# Tuning a minibinder against a bacterial cyclophilin-like domain

Target, a cyclophilin-like domain-containing protein: MKIKISIEGGDVLTATMEDNSAARDFVSLLPITLEMNDFAGTEKAAGSLPKNLSTEDAPQGHKPEAGDLAHYAPWNNLAAFYKADKYAGGLVLLGRIDGDPSALDIAYSITVTIEQLN

Starting binder, 77 residues: RSLEEVLEEVREVFEKTRERILEAKEAGDDSQANLTAILDDGRQEAAQVLADNGVSLANGEVILTLRSLDRELKDIM

A model of the two together, with the target as the first chain:
Amino acid sequence: MKIKISIEGGDVLTATMEDNSAARDFVSLLPITLEMNDFAGTEKAAGSLPKNLSTEDAPQGHKPEAGDLAHYAPWNNLAAFYKADKYAGGLVLLGRIDGDPSALDIAYSITVTIEQLN
Amino acid sequence: RSLEEVLEEVREVFEKTRERILEAKEAGDDSQANLTAILDDGRQEAAQVLADNGVSLANGEVILTLRSLDRELKDIM
Repeated sequence: MKIKISIEGGDVLTATMEDNSAARDFVSLLPITLEMNDFAGTEKAAGSLPKNLSTEDAPQGHKPEAGDLAHYAPWNNLAAFYKADKYAGGLVLLGRIDGDPSALDIAYSITVTIEQLN
Repeated sequence: RSLEEVLEEVREVFEKTRERILEAKEAGDDSQANLTAILDDGRQEAAQVLADNGVSLANGEVILTLRSLDRELKDIM
């Protein structure tokens, strides 16, 4: 399963989704437009998603790497990593950006539209 | 009430939660399961403050504040 991430006024990225419950629930919300803010110099983070994602089968946490697309369960939001960061309990990997995530490595907020690719 | 006033109340919840984590560690009740439960209680209380004041979690600036406070507490666990 692939998705397209279109940055308003910028690049288009694709990502390959994991085969887990949270990723399937996230895909069921598409298409979606999100404002994403820079956090910690490693990720773009959105506000909470309009519906909760199932994490019943998720590991307790994940150590993010550059290119990871993840869900932070405690606040029900999307995080897209352009650099590695420390392990986080409650972080659930949803998928990985195909190729170079550096289009996200900008200090200002971006608006993304995310949609399914078949 | 202004968003700034509501977020200050949220910061107070996290400061109280920090104190509870430190007290648990001093008492030797410092399993990760116990410390995570204390953090989760603080998260629930903060979410209730936000809900009581009509502040949406869809607001990305609110989420940045919550993520920062979360990270501060995880750093001492």

Every structure and binding outcome here is computed rather than measured.

The target site combines aromatic residues (F39, Y72, W75), charged ones (E43, D85, K86) and accessible loop backbone (S48, G89). The binder meets it mainly with helix 3, helped by helix 2 and the loop between them. Each mutant changes the parent sequence, meaning the best binder so far.

## 1. G60P+R71K

Would G60P+R71K strengthen the binder's grip? No, the predicted grip is far weaker, with no reliable pose. In helix 3, G60 only grazes the target, while R71 forms a salt bridge with target D85. Proline may strain the backbone, and the shorter lysine may miss the bridge.

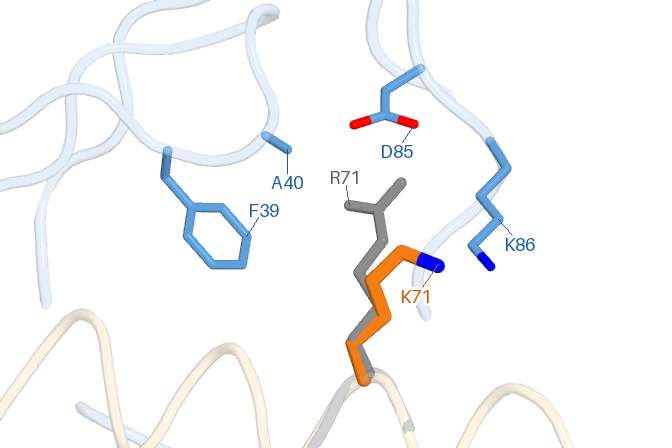
R71K on the parent's pose, with the old side chain gray, the new one orange and target F39, D85 and K86 blue. These views use one predicted model apiece and draw its polar contacts as dashes; a bond that most other predictions lack is treated as absent in the text.

## 2. R67Q+D75Q

Should R67Q+D75Q bind worse than the parent sequence? Yes, far worse, and the prediction settles on no pose. Helix 3 residues R67 and D75 pair with target E43 and K86, respectively. Neutral glutamines cannot form these salt bridges, though the cost of each change is unknown.

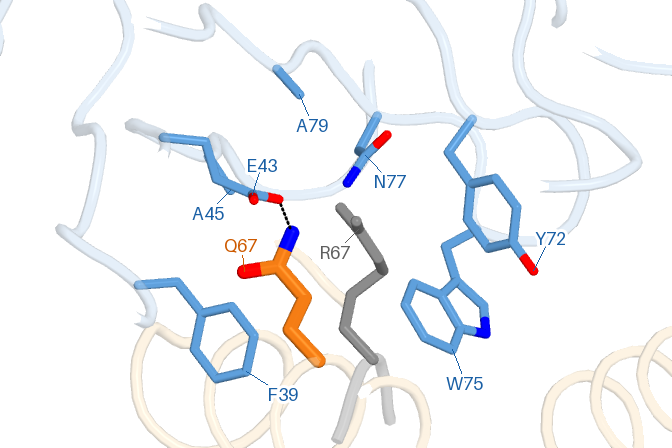
R67Q beside target F39, E43 and Y72.

## 3. R43M+L66K

Is R43M+L66K a gain-of-binding mutant? No, it is predicted to lose heavily, and its placement is uncertain. Binder R43 (helix 2) and L66 (helix 3) both lie against target W75, and R43 hydrogen-bonds to target Y72. Methionine gives up that bond, while lysine probably brings charge into a nonpolar contact.

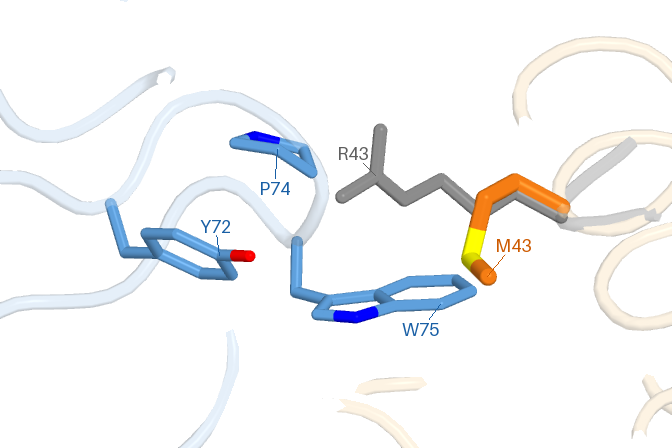
R43M on the parent's pose, near target Y72, P74 and W75.

## 4. L64F+R71L

Can I order L64F+R71L without worrying about losing binding? No, predicted binding drops sharply, leaving no dependable pose. Both original helix 3 residues touch target F39. Leucine cannot replace R71's bridge to target D85, a plausible cause, although the bulkier F64 may contribute.

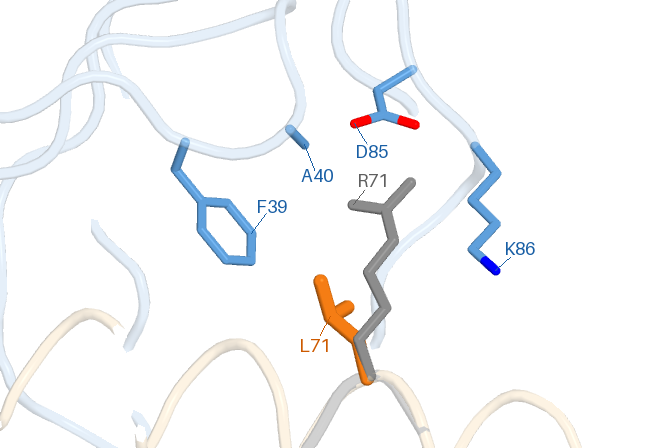
R71L on the parent's pose, near target F39, D85 and K86.

## 5. G60L+D70F

If G60L+D70F were the only difference, would binding remain the same? No, it is expected to fall steeply, and no convincing complex emerges. D70, in helix 3, hydrogen-bonds to target Y72 and W75, which phenylalanine's ring cannot mimic. Leucine may also crowd the space around G60.

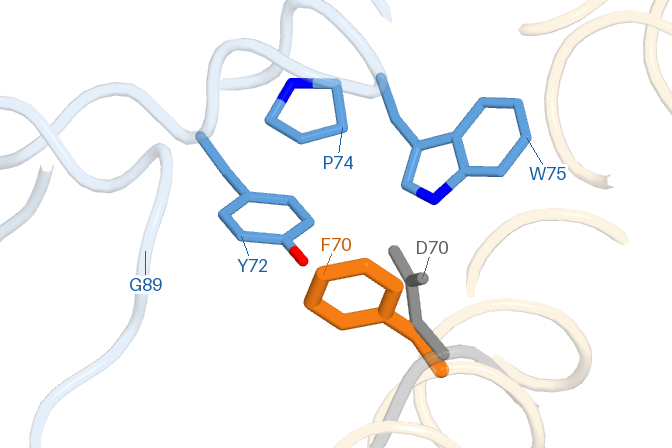
D70F on the parent's pose, near target Y72 and W75.

## 6. A58L

Would A58L tighten the grip? No, the modelled grip weakens greatly and the pose becomes uncertain. Binder loop residue A58 only brushes target G47 and S48, so lost contacts explain little. Leucine's branched shape may suit this loop poorly.

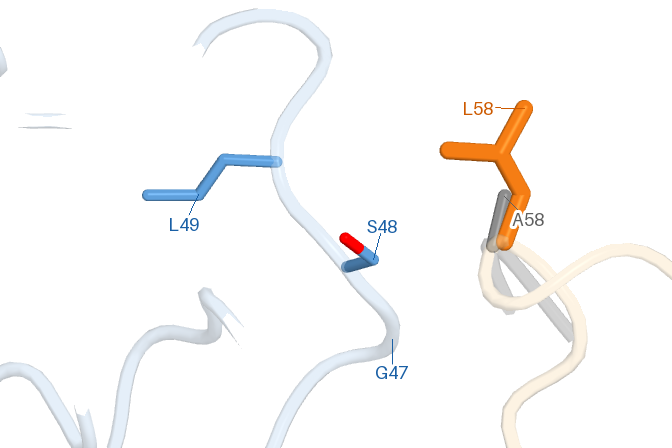
A58L beside target G47, S48 and L49.

## 7. L64D

In deciding what to keep, should we expect L64D to bind worse? Yes, it is predicted to be far worse, with no trustworthy pose. Binder L64 rests against target N37 and F39. Aspartate offers less nonpolar surface, and burying its charge there is probably costly.

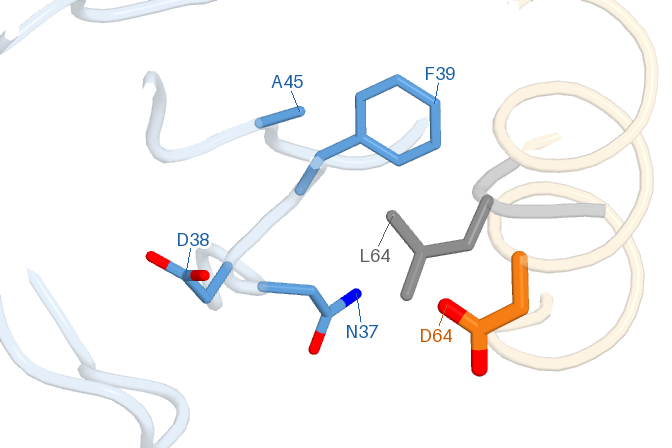
L64D beside target N37, D38 and F39.

## 8. E61R+R67M

Should E61R+R67M count as a gain of binding? Yes, predicted binding improves, and this becomes the parent sequence. In helix 3, M67 keeps target F39 and adds A45, but gives up target Y72 and the E43 bridge. E61 grazed target N37, whereas R61 has no lasting partner. Elsewhere, binder F14 reaches target W75, while contacts with target N77 and G89 disappear. These trades do not clearly explain the gain or credit either change.

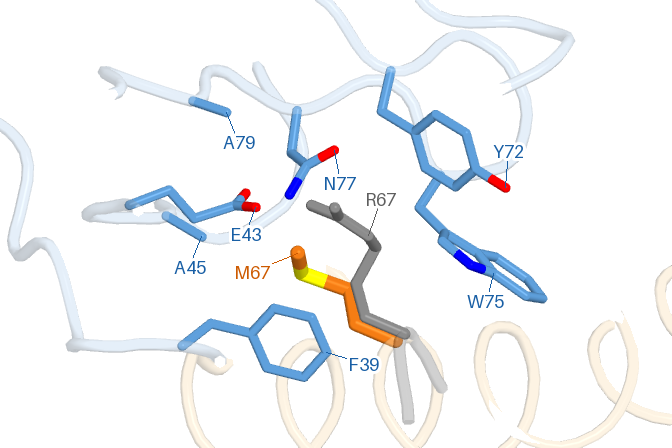
R67M beside target F39, E43, A45 and Y72.

## 9. D70I+R71A

Can I order D70I+R71A without risking binding? No, computed binding drops sharply, and the binder sits differently. I70 merely brushes target P74, and A71 holds no stable contact. Losing the polar links to target Y72, W75 and D85 probably unseats helix 3.

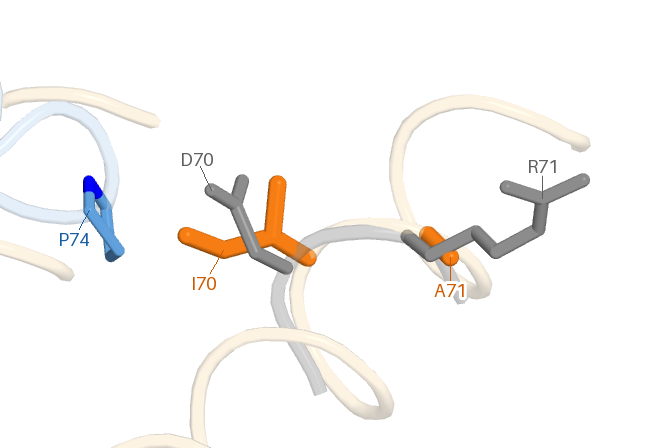
D70I+R71A near target P74, with the old binder laid onto the new pose.

## 10. R71K

With R71K as the only difference, would binding stay the same? No, it is predicted to decrease greatly. Lysine still touches target F39 but loses the D85 bridge, and binder D70 loses its hydrogen bond to target W75. Arginine's reach and broad charged tip seem to matter beyond charge alone.

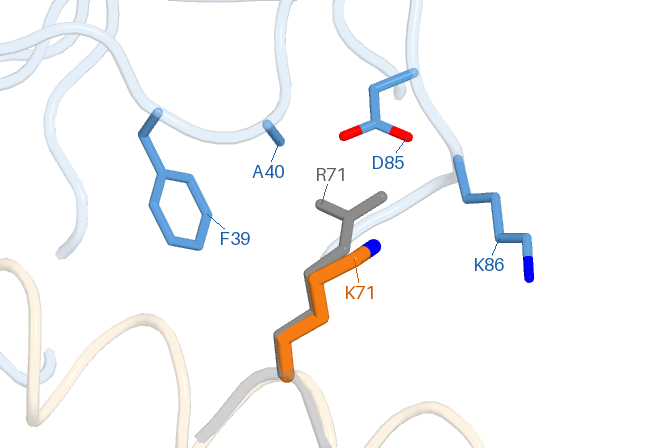
R71K beside target F39, D85 and K86.

## 11. L64F+M67L

Would L64F+M67L strengthen the grip? No, predicted binding stays roughly level, so the parent sequence stands. Both new residues touch target F39. Position 64 loses target N37, which now hydrogen-bonds to binder G60's backbone, and position 67 swaps target A45 for Y72. This patch apparently accepts different hydrophobic pairs.

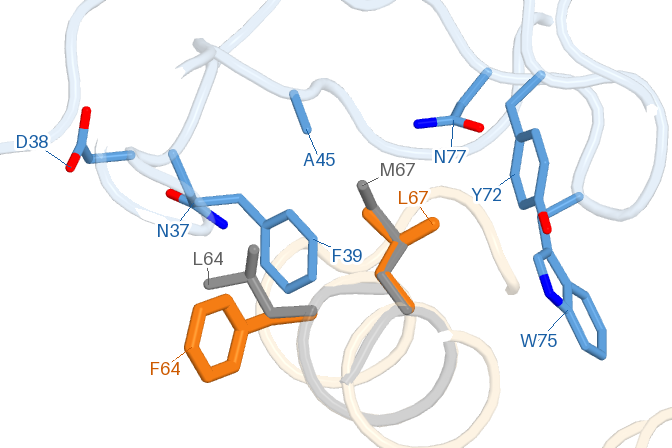
L64F+M67L beside target N37, F39, A45 and Y72.

## 12. L64R+L66F

Should L64R+L66F bind worse than the parent sequence? Yes, far worse in the prediction, which finds no reliable placement. Binder L64 covers target N37 and F39, and L66 meets target W75. Charge at 64 may hurt, as with L64D, but L66F could share the blame.

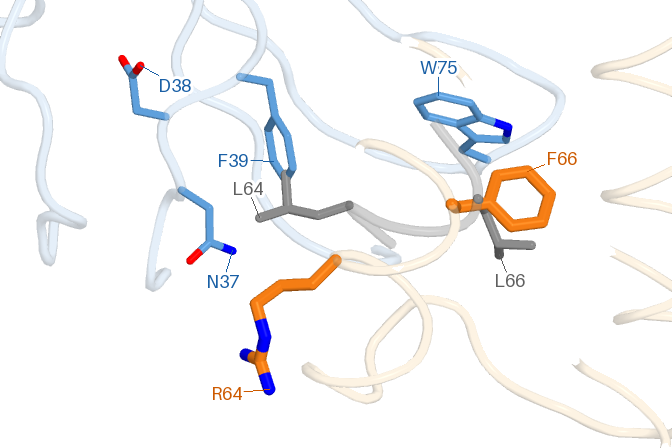
L64R+L66F beside target N37, F39 and W75.

## 13. M67H+D75T

Does M67H+D75T qualify as a gain of binding? No, it shows a large predicted loss and no settled pose. Histidine's rigid ring may fit target F39 and A45 less well than flexible methionine, and threonine cannot keep D75's salt bridge to target K86.

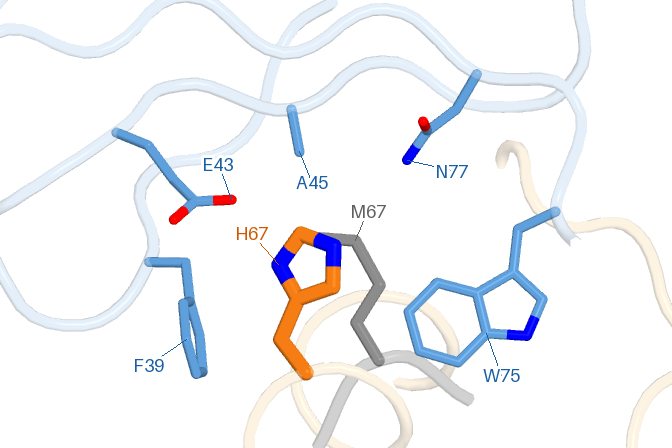
M67H beside target F39, E43 and A45.

## 14. L57D+A58H

Can I order L57D+A58H and count on keeping binding? No, binding is expected to drop. The binder loop retains its backbone hydrogen bond with target S48, and H58 adds packing and another bond there. However, binder D70 loses its bond to target W75, which may outweigh those additions.

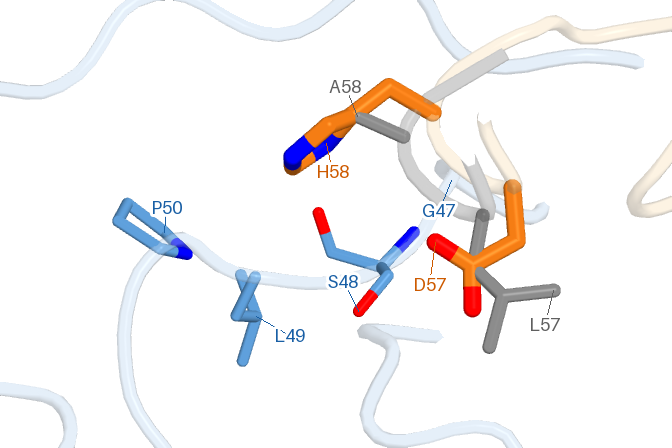
L57D+A58H beside target G47, S48 and L49.

## 15. I63M+K74Q

If only I63M+K74Q differed, would binding be unchanged? No, it is predicted to increase, and both helix 3 changes join the parent sequence. M63 keeps isoleucine's contacts with target G47 and W75 and adds S48 and N77. Q74 retains the hydrogen bond to target Y72 and restores one to the G89 backbone. Either change could be responsible.

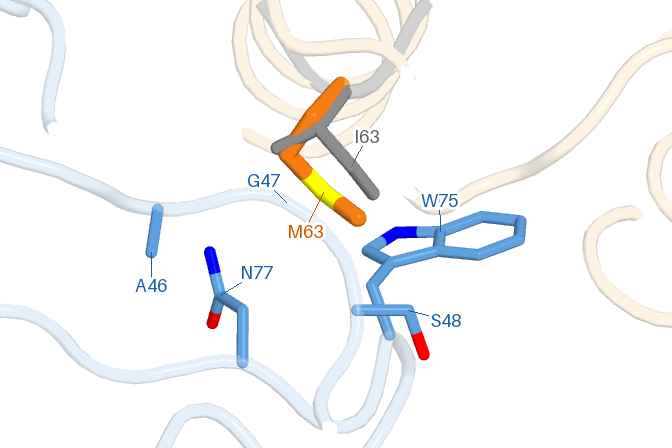
I63M beside target G47, S48, W75 and N77.

## 16. A58T

Would A58T improve the hold on the target? No, modelled binding stays about the same, and the change is not kept. Like alanine, threonine only skims target G47 and S48, apparently fitting without adding anything useful.

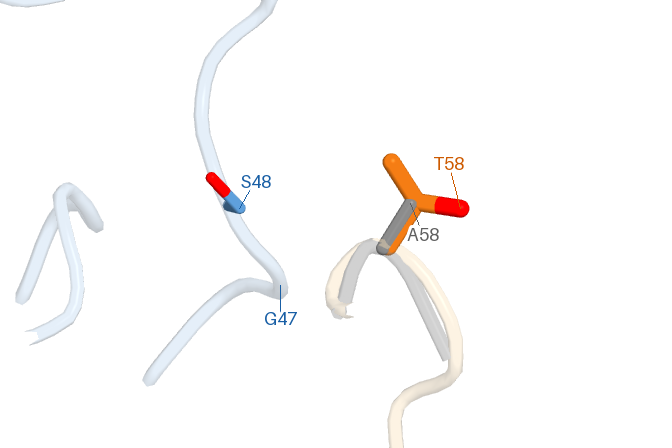
A58T beside target G47 and S48.

## 17. L66Q

Should we expect L66Q to bind worse than the parent sequence? Yes, predicted binding is far worse. Glutamine still touches target W75, but neighboring contacts shift: binder R43 loses target W75, M63 loses target N77, and D70's packing moves from target Y72 to W75. Nonpolar leucine may organize this cluster.

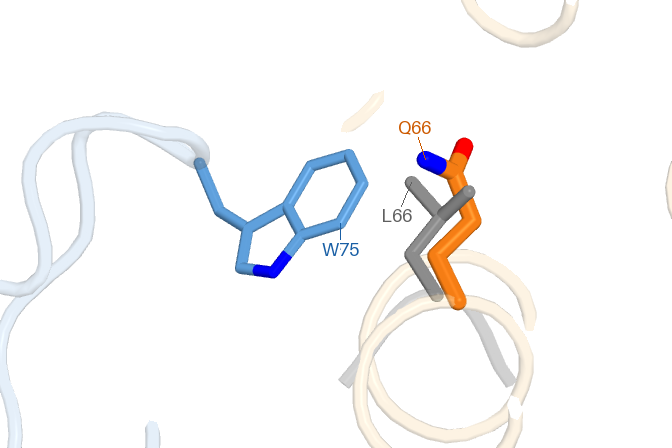
L66Q beside target W75.

## 18. L64A+L66F

Should L64A+L66F be considered a gain of binding? No, the computed loss is large. A64 scarcely reaches target N37 and F39. F66 still meets target W75, but binder D70 and Q74 lose their respective hydrogen bonds to target W75 and G89. A gap at 64, crowding at 66 or both may be responsible.

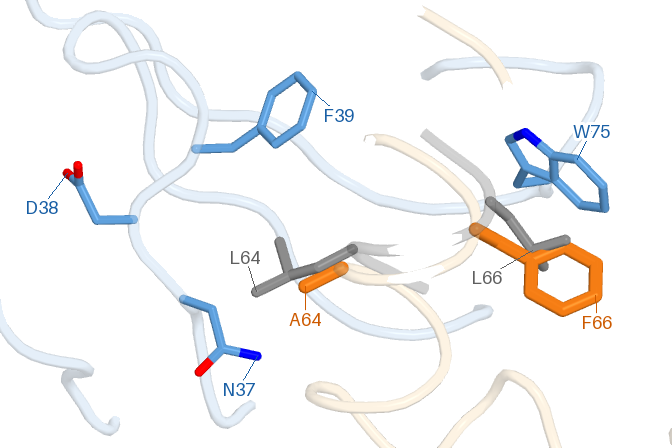
L64A+L66F beside target N37, F39 and W75.

## 19. M67R

Can I order M67R without fear of losing binding? Yes, binding is predicted to improve, and the change is kept. Arginine retains target F39 and recovers Y72 and the E43 bridge. Binder M63 shifts from target S48, W75 and N77 toward A45, while binder A47 and L57 take up contact with target W75. This hints that E61R drove the gain in mutant 8, although the surrounding sequence now differs.

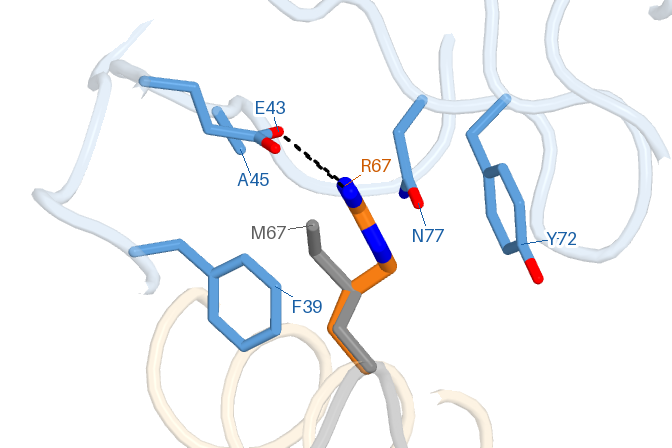
M67R beside target F39, E43 and Y72.

## What the target wants

The best design is E61R+I63M+K74Q, with a confidently modelled interface and far better predicted binding than the start.

Final binder: RSLEEVLEEVREVFEKTRERILEAKEAGDDSQANLTAILDDGRQEAAQVLADNGVSLANGRVMLTLRSLDRELQDIM

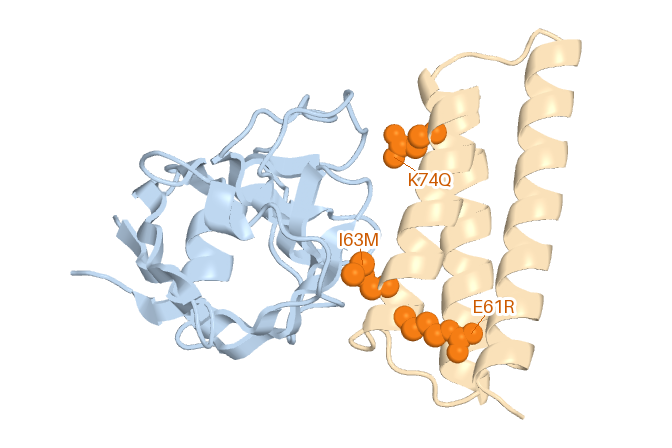
The final complex, target pale blue and binder pale orange, with the E61R, I63M and K74Q side chains as orange spheres.

The predictions favor a helix 3 that combines hydrophobic packing with well-placed polar groups. Arginines at 67 and 71 lie against target F39 while reaching target E43 and D85. Binder D70 hydrogen-bonds to target Y72 and W75, and binder D75 pairs with target K86, though neither aspartate is tested alone. Leucines at 64 and 66 cover target F39 and W75, supported by binder R43 and L57 around W75.

Flexible M63 and hydrogen-bonding Q74 are favored as a pair, while any benefit from R61 has no direct contact to explain it. The predictions argue against aspartate at binder position 64, glutamine at 66, leucine at 58 and even the conservative lysine at 71.